The target was a YokE-like PH domain-containing protein from Nitrososphaeraceae.

Target sequence: MTLNDFLLPVENVKFYGKCPVEYSGKKYKLLLTDRRIILFAKRGHIHKSNDIVSERLDTLHGLEYSEKGFLLRKAKICIQGTEKLEIHGPVSELKILFSSAQKLVNLH

Starting minibinder sequence: GPYIELEGVKIELFDKELEKDYSKLVKIGNKIYEIRPFENNPNYVIVEGYDIKKPDEKTKILLKIKQ

This is the structural model for those sequences.
């Protein structure tokens, strides 16, 4: 199964996550496109299903980034869109998401 | 007029505070926030903050300005 099956024909990926992130106690692959922030996971063994959560950049009310910790710093992003999404993960993933999404919002 | 909400507190933004290179400081409880206009998108501000009691925990927030 490819992620392209869920993208619009004119939607381009700007960032592919290398490490899983956590939302609502579940692990997801993180993606950023020129239109959306996407959390994607394939669930199941025999009857596989796709678990997709996304928020549009053009209706974004807020995007909060924070990090804490001493040796193993962890990051959190809170996305304020149509829903509030709280995402936890490594600084290396979420800092790039925040800076990349910020650049896309800045261009519009 | 234009405003944002930080931690449930309404913060009004005046015309001078939306100009380039302006920086507004706000304290809410133990948290200090610096509010600046977003560079090329006038619909947003960028907010940087920290908790005085937890200075190693930094926060950065992109917020849409409300009318």
């Amino acid at each position: 199964m490819t992620l392209n099956d869920f993208l619009l024909p004119v939607e381009n990926v700007k960032f592919y996550g290398k490490c899983p992130v956590e939302y609502s106690g579940k692990k997801y692959k993180l993606l950023l496109t020129d239109r959306r922030i996407i959390l994607f996971a394939k669930r199941g063994h025999i009857h596989k299903s796709n678990d997709i959560v996304s928020e549009r950049l053009d209706t974004l009310h807020g995007l909060e980034y924070s990090e804490k910790g001493f040796l193993l710093r962890k990051a959190k992003i809170c996305i304020q869109g149509t829903e509030k999404l709280e995402i936890h993960g490594p600084v290396s993933e979420l800092k790039i998401l925040f800076s990349s999404a910020q650049k896309l919002v800045n261009l519009h | 007029g234009p405003y944002i909400e930080l931690e449930g507190v309404k913060i009004e933004l005046f015309d001078k505070e939306l100009e380039k290179d302006y920086s507004k400081l706000v304290k809410i409880g133990n948290k200090i926030y610096e509010i600046r206009p977003f560079e090329n998108n006038p619909n947003y501000v960028i907010v940087e903050g920290y908790d005085i009691k937890k200075p190693d925990e930094k926060t950065k927030i992109l917020l849409k300005i409300k009318q």

All structures and changes in binding described here were computed, not measured.

## Trial 1: L62D

Binding after L62D was predicted to be much weaker, so the starting design remained the parent. Leu62, in the binder's sixth strand, had paired backbone to backbone with target Leu63 and rested against Val105 on a target helix. With aspartate there, the complex could not be modelled reliably. A charge pressed against a nonpolar surface sheds water without gaining a partner, which probably explained the loss.

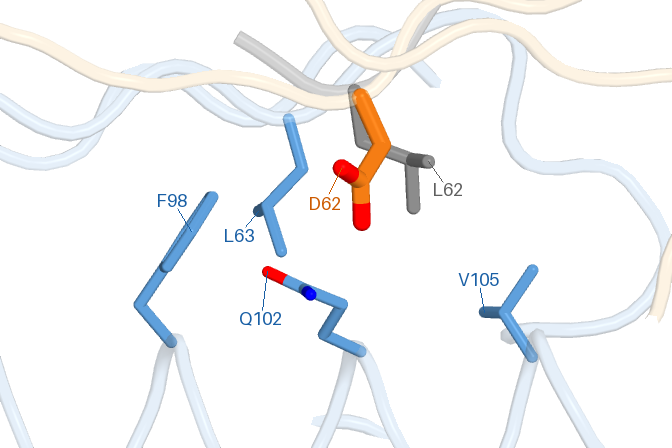
L62D overlaid on the parent's pose near target Leu63, Phe98 and Val105, with the old side chain gray, the new one orange and target residues blue. Only one of the repeated predictions is pictured each time, with dashes for its possible hydrogen bonds; the text goes by what most predictions agree on, which may be fewer bonds.

## Trial 2: N40W + D56Q + I61T + L63F

In this binder, N40W + D56Q + I61T + L63F sharply reduced predicted binding. In the parent's loops, Asn40 and Asp56 had hydrogen-bonded through their backbones to target Asn106 and Arg73, respectively. In strand 6, Ile61 lay against target Glu64, while binder Leu63 only grazed target His61, Gly62 and Gln80. The variant had no dependable binding arrangement, and the blame could not be assigned to any one mutation.

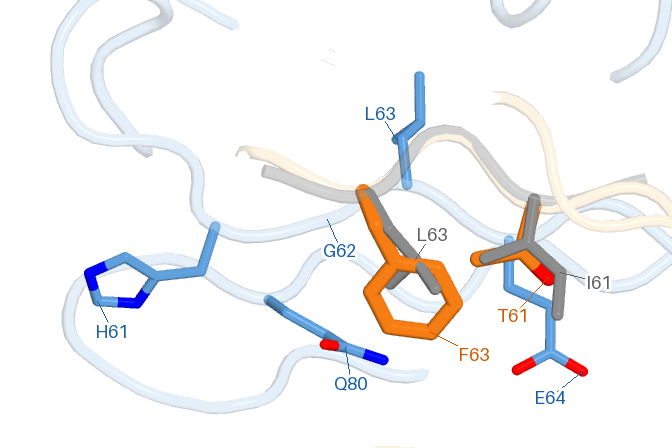
I61T and L63F beside target His61, Gly62, Leu63, Glu64 and Gln80.

## Trial 3: T59P

The T59P change greatly decreased the binder's predicted affinity for the target. Thr59 had touched target Glu64 and Ser66, and its strand 6 neighbors, Lys58 and Lys60, paired with the backbones of target Glu67 and Tyr65. Proline lacks an amide hydrogen and restricts backbone angles, so it probably distorted this stretch of shared sheet. No convincing complex emerged.

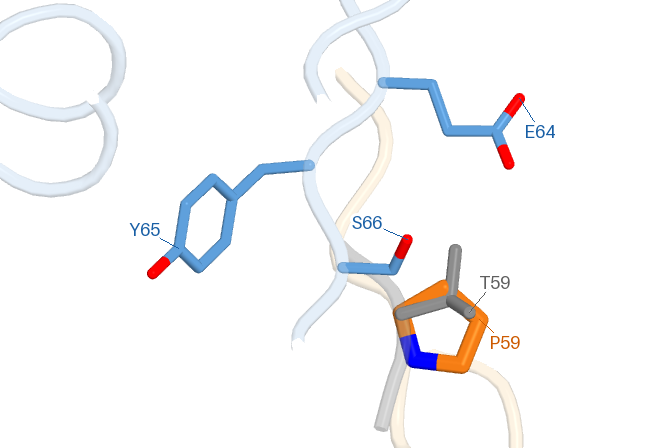
T59P beside target Glu64, Tyr65 and Ser66.

## Trial 4: E39R + E57R + L62Y + K64L

The E39R + E57R + L62Y + K64L variant was expected to bind far less avidly than the parent. Among the binder's loop residues, Glu39 had brushed target Asn106 and Glu57 had leaned on target Lys68. In strand 6, Leu62 met target Val105, and Lys64 paired with target His61. The variant's placement was uncertain. Arginine might have repelled Lys68, or tyrosine crowded Val105, but neither effect was isolated.

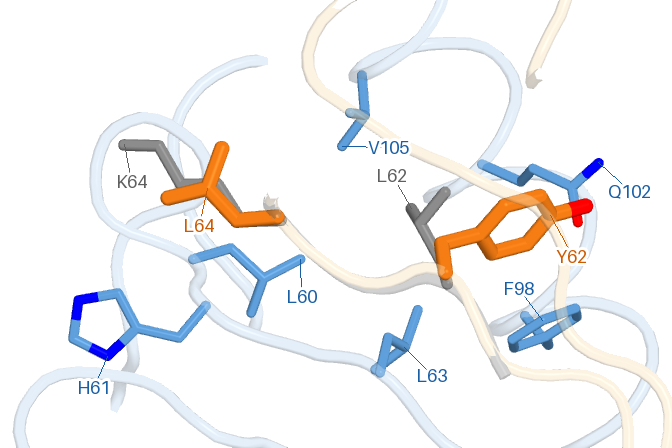
L62Y and K64L overlaid on the parent's pose near target His61, Leu63, Phe98 and Val105.

## Trial 5: Y44N

Binding after Y44N was computed to be much weaker. Tyr44, in the binder's fifth strand, had hydrogen-bonded to the backbone of target Leu60 and laid its ring against target Val105. With asparagine, no trustworthy complex was found. Asparagine can form hydrogen bonds too, but it is short and polar, and probably could not replace the ring's reach or nonpolar surface.

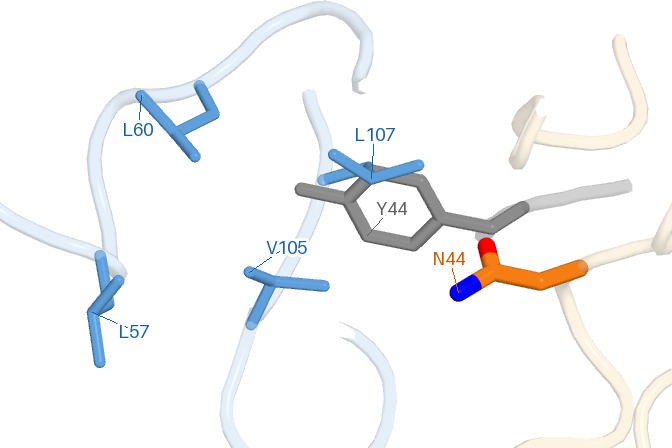
Y44N near target Leu57, Leu60, Val105 and Leu107.

## Trial 6: Y44F

In this binder, Y44F boosted predicted binding, and the variant became the parent. Removing the hydroxyl cost the hydrogen bond to target Leu60, but the ring stayed against target Val105. Elsewhere, binder Asp56 gained contact with Gly69 and Phe70 in a target loop. Together with Y44N, this suggested that the ring was what mattered, and that the hydrogen bond may not have repaid the cost of removing water from the hydroxyl.

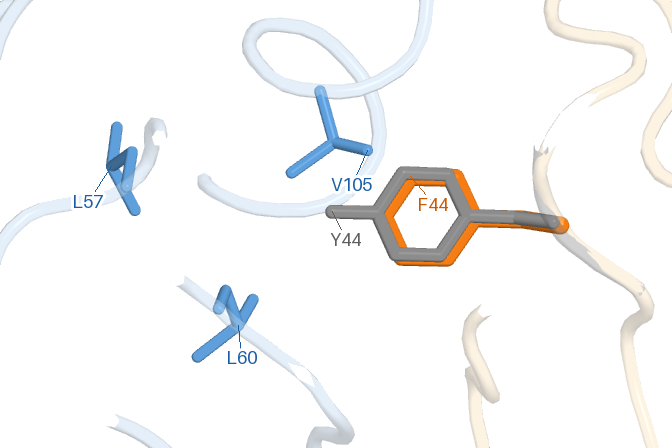
Y44F near target Leu57, Leu60 and Val105.

## Trial 7: F38T + E39K + E57W + K64Q

The F38T + E39K + E57W + K64Q changes increased the binder's predicted affinity, and all four were carried forward. In one binder loop, Thr38 gave up phenylalanine's contact with target Gln102 and only skimmed Asn106, while Lys39 lost glutamate's faint touch on Asn106. In another, Trp57 covered target Ser66 as well as Lys68. Gln64 preserved the backbone pairing and side-chain contact with target His61.

Binder Ile46, Pro55 and Lys58 also settled against target Gln102, Phe70 and Glu67, respectively, while Thr59 left target Glu64. Tryptophan's broad ring suits the nonpolar stem of a lysine and may have helped, but the gain belonged to the set as a whole.

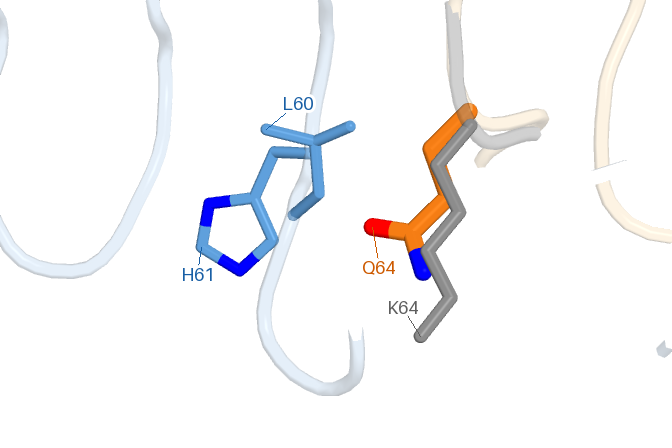
K64Q beside target Leu60 and His61.

## Trial 8: W57H + T59S + I61V + L63E

The W57H + T59S + I61V + L63E variant was predicted to bind far less avidly than the parent. Binder Trp57 had covered target Ser66 and Lys68, Thr59 by now hydrogen-bonded to the backbone of target Tyr65, and Ile61 rested on target Glu64. All three became smaller, while the peripheral binder Leu63 became charged. The variant could not be placed with confidence, perhaps because several losses of contact surface added up.

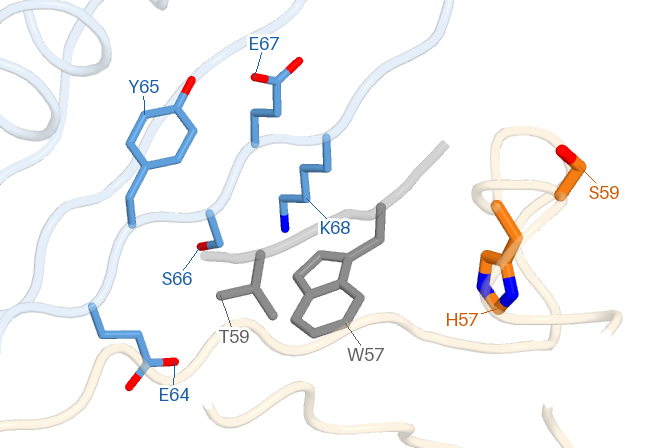
W57H and T59S overlaid on the parent's pose along target Glu64 to Lys68.

## Trial 9: E34K

Binding after E34K was predicted to be stronger, making this variant the new parent. Position 34, in the binder's fourth strand, made no lasting contact with the target as either glutamate or lysine. However, binder Asn40 and Asn41 regained their contacts with target Asn106, including Asn40's backbone hydrogen bond. The charge reversal may have acted indirectly, but the contacts did not reveal how.

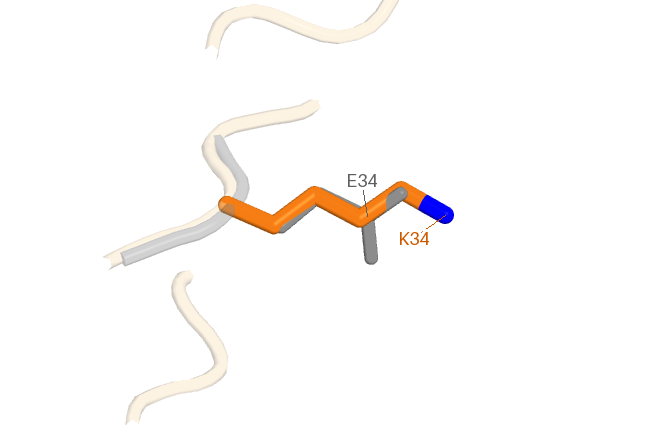
E34K, with no target residue close enough to be drawn.

## Trial 10: K60F

In this binder, K60F greatly reduced predicted binding and was not kept. Like lysine, phenylalanine at this strand 6 position paired with the backbone of target Tyr65 and touched target Phe98. Binder Asp56, Trp57 and Thr59 even gained contacts along the target's strand, with Lys68, Glu67 and Glu64. On the helix, though, binder Asn40 lost its hold on Asn106 and Ile46 left Gln102. A rigid ring may have pushed the binder away from the helix where a flexible lysine had fitted.

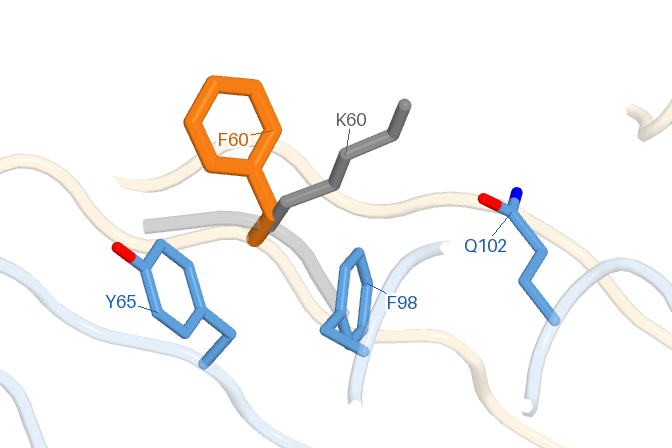
K60F near target Tyr65, Phe98 and Gln102.

## Trial 11: D56E

The D56E change greatly decreased the binder's predicted affinity. Binder Asp56 had hydrogen-bonded to the backbone of target Gly69 and nestled against Gly69 and Phe70. Glutamate still touched Gly69 and kept the backbone hydrogen bond to target Arg73, but lost the Gly69 bond and the Phe70 contact. Binder Pro55 also left Phe70, and Asn40 left target Asn106. Since the charge was unchanged, the extra methylene probably put the carboxylate out of position.

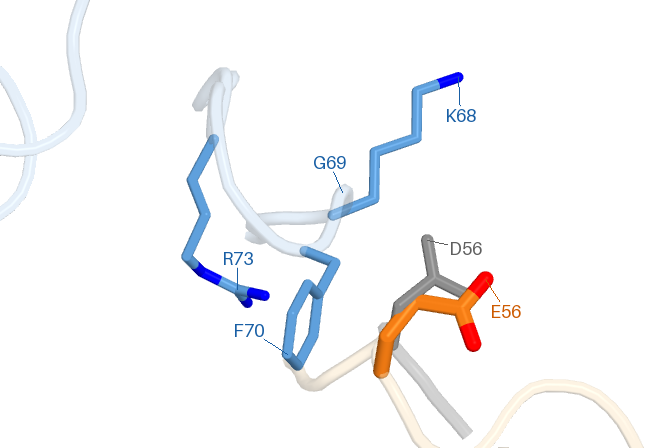
D56E beside target Lys68, Gly69, Phe70 and Arg73.

## Trial 12: D56F

The D56F variant was expected to bind less avidly than the parent, though the drop was smaller than with glutamate. Phenylalanine kept the contact with target Phe70 and the backbone bond to Arg73, but lost Gly69 entirely. Binder Pro55 and Trp57 also parted from target Phe70 and Lys68, respectively. The ring's contact with Phe70 may have partly compensated, but both replacements pointed to the value of aspartate's short reach to the Gly69 backbone.

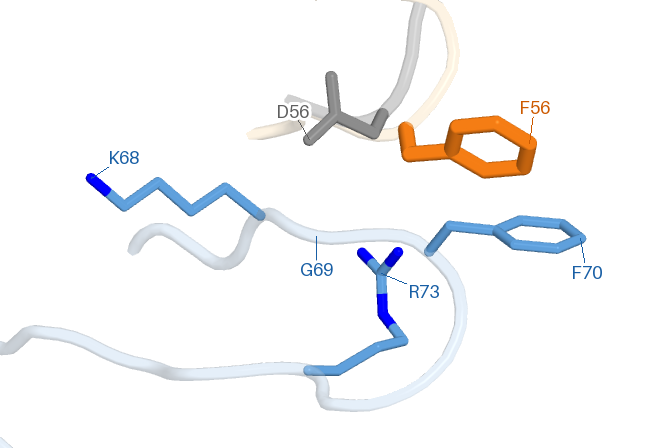
D56F beside target Lys68, Gly69, Phe70 and Arg73.

## Trial 13: F44V + D56K + K58E + T59D

Binding after F44V + D56K + K58E + T59D was computed to be much weaker, and no reliable complex was obtained. The mutations removed the binder's ring on target Val105, its aspartate at target Gly69 and its threonine at target Tyr65. Binder Lys58 had lain against target Glu67 and near target Lys95, so glutamate might have traded repulsion from one for repulsion from the other. The individual effects could not be separated.

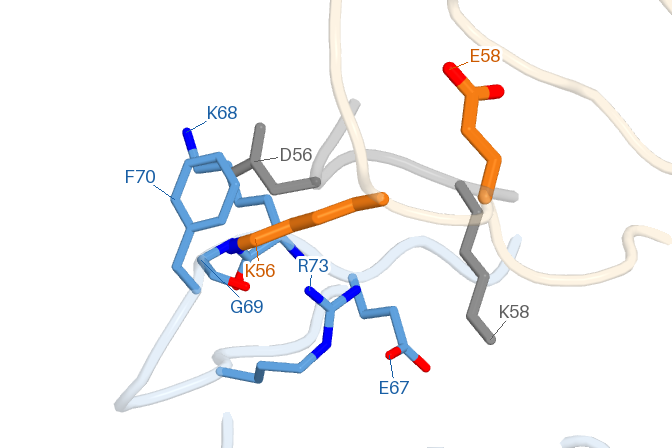
D56K and K58E overlaid on the parent's pose near target Glu67, Lys68, Gly69, Phe70 and Arg73.

## Trial 14: T59L

In this binder, T59L reduced predicted binding. Thr59 had hydrogen-bonded to the backbone of target Tyr65 and sat against Ser66, whereas leucine only grazed both. Binder Trp57 also lost target Ser66 and Lys68, and Lys58 lost its side-chain contact with target Glu67. Threonine is compact, favors strands and carries a hydroxyl, so a larger, nonpolar replacement probably loosened this end of the pairing.

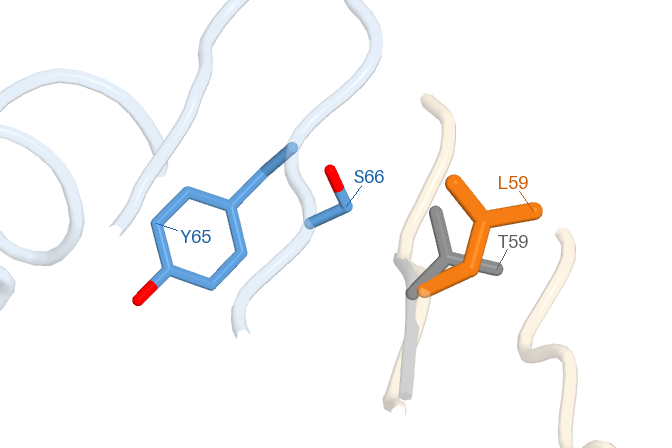
T59L beside target Tyr65 and Ser66.

## Trial 15: I46L + L62K + L63R + Q64H

The I46L + L62K + L63R + Q64H changes sharply decreased the binder's predicted affinity, leaving its position on the target unresolved. Binder Ile46, in strand 5, had touched target Gln102, binder Leu63 had been peripheral, and Gln64 had paired with target His61. Leu62 had been seated against both Phe98 and Val105 of the target. A charge on that nonpolar patch was a plausible culprit, as with L62D, although this trial did not isolate it.

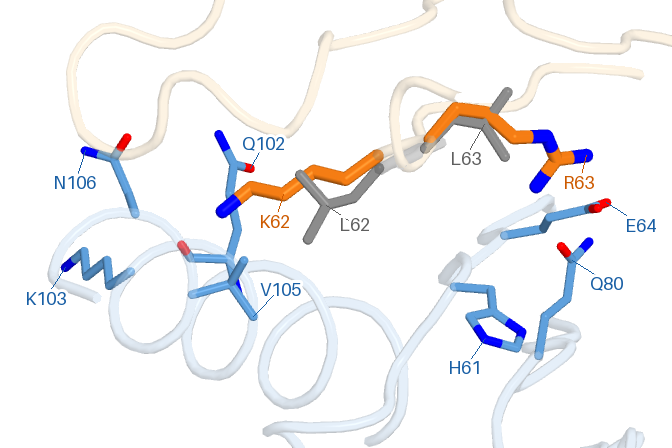
L62K and L63R overlaid on the parent's pose near target His61, Glu64, Gln80, Gln102 and Val105.

## Trial 16: F44Y + P55V + K58E + L62N

The F44Y + P55V + K58E + L62N variant was predicted to bind far less avidly than the parent, and gave no credible complex. It restored the binder's less favorable Tyr44, replaced the proline that lay on target Phe70, put an acid beside target Glu67, and set a polar amide against target Phe98 and Val105. Any of these could have contributed.

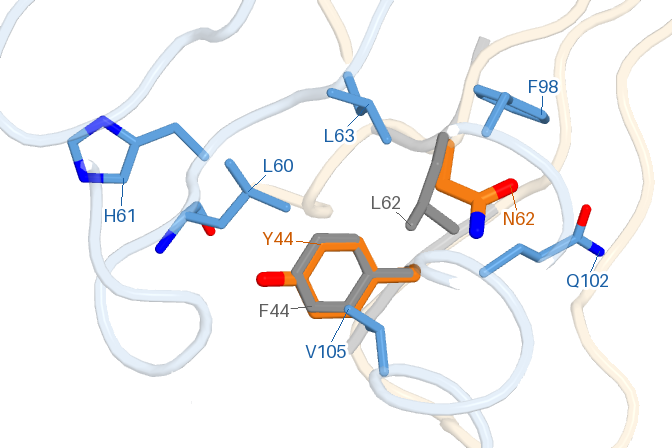
L62N and F44Y overlaid on the parent's pose near target Leu60, Leu63, Phe98 and Val105.

## Trial 17: F44Y + I46V + I61R + Q64R

Binding after F44Y + I46V + I61R + Q64R was predicted to be much weaker, so the parent stood. Binder Tyr44 recovered its hydrogen bond to target Leu60, Arg61 formed a salt bridge with target Glu64, Arg64 maintained the pairing with target His61, and Leu62 gained target Gln102. Only the shorter Val46 clearly lost ground, slipping back from Gln102. These contacts did not explain so large a drop, and they showed that added polar bonds need not improve a prediction.

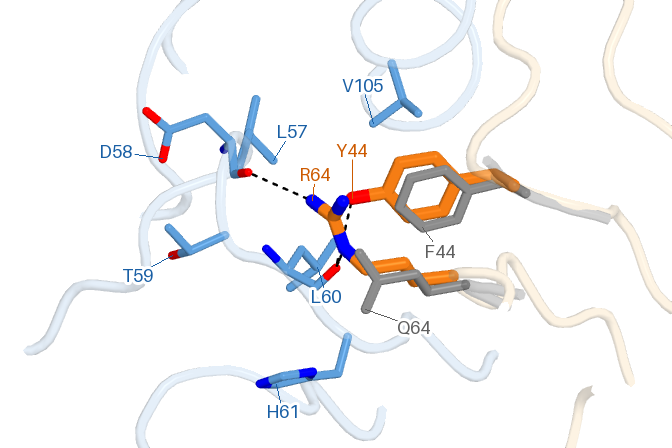
Q64R and F44Y near target Leu57, Leu60, His61 and Val105.

## The final design and what the target favored

The best design came from trial 9 and carried E34K + F38T + E39K + Y44F + E57W + K64Q. Its modelled interface was confident, and it was predicted to bind much more strongly than the starting design.

Final sequence: GPYIELEGVKIELFDKELEKDYSKLVKIGNKIYKIRPTKNNPNFVIVEGYDIKKPDWKTKILLQIKQ

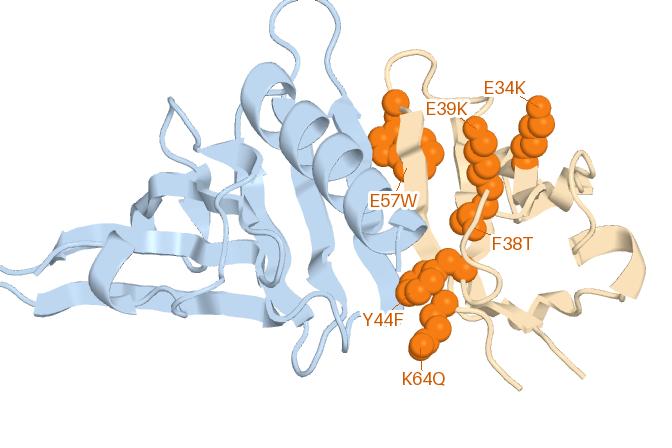
The whole final complex, with the target pale blue, the binder pale orange and the side chains that differ from the start shown as orange spheres.

The predictions favored a binder that extended the target's sheet, with Lys58, Lys60, Leu62 and Gln64 pairing through their backbones with target Glu67, Tyr65, Leu63 and His61. Along that strand, they preferred a small, hydroxyl-bearing threonine at 59 to proline or leucine, and a flexible lysine at 60 to phenylalanine.

Against the target's helix, they favored nonpolar side chains: Leu62 on Phe98 and Val105, and Phe44, without a hydroxyl, on Val105. Binder Ile46 on Gln102 and the Asn40 and Asn41 loop at Asn106 completed that face, though their side chains were never tested alone.

At the target's Gly69 and Phe70 loop, they favored a short aspartate at binder position 56, flanked by Pro55 and Trp57, with the tryptophan supported only as part of a group. Away from the interface, they preferred lysine to glutamate at 34. The changes to avoid, by these predictions, were charge at 62, a small polar residue at 44, longer or bulkier side chains at 56, 59 and 60, and proline within the pairing strand.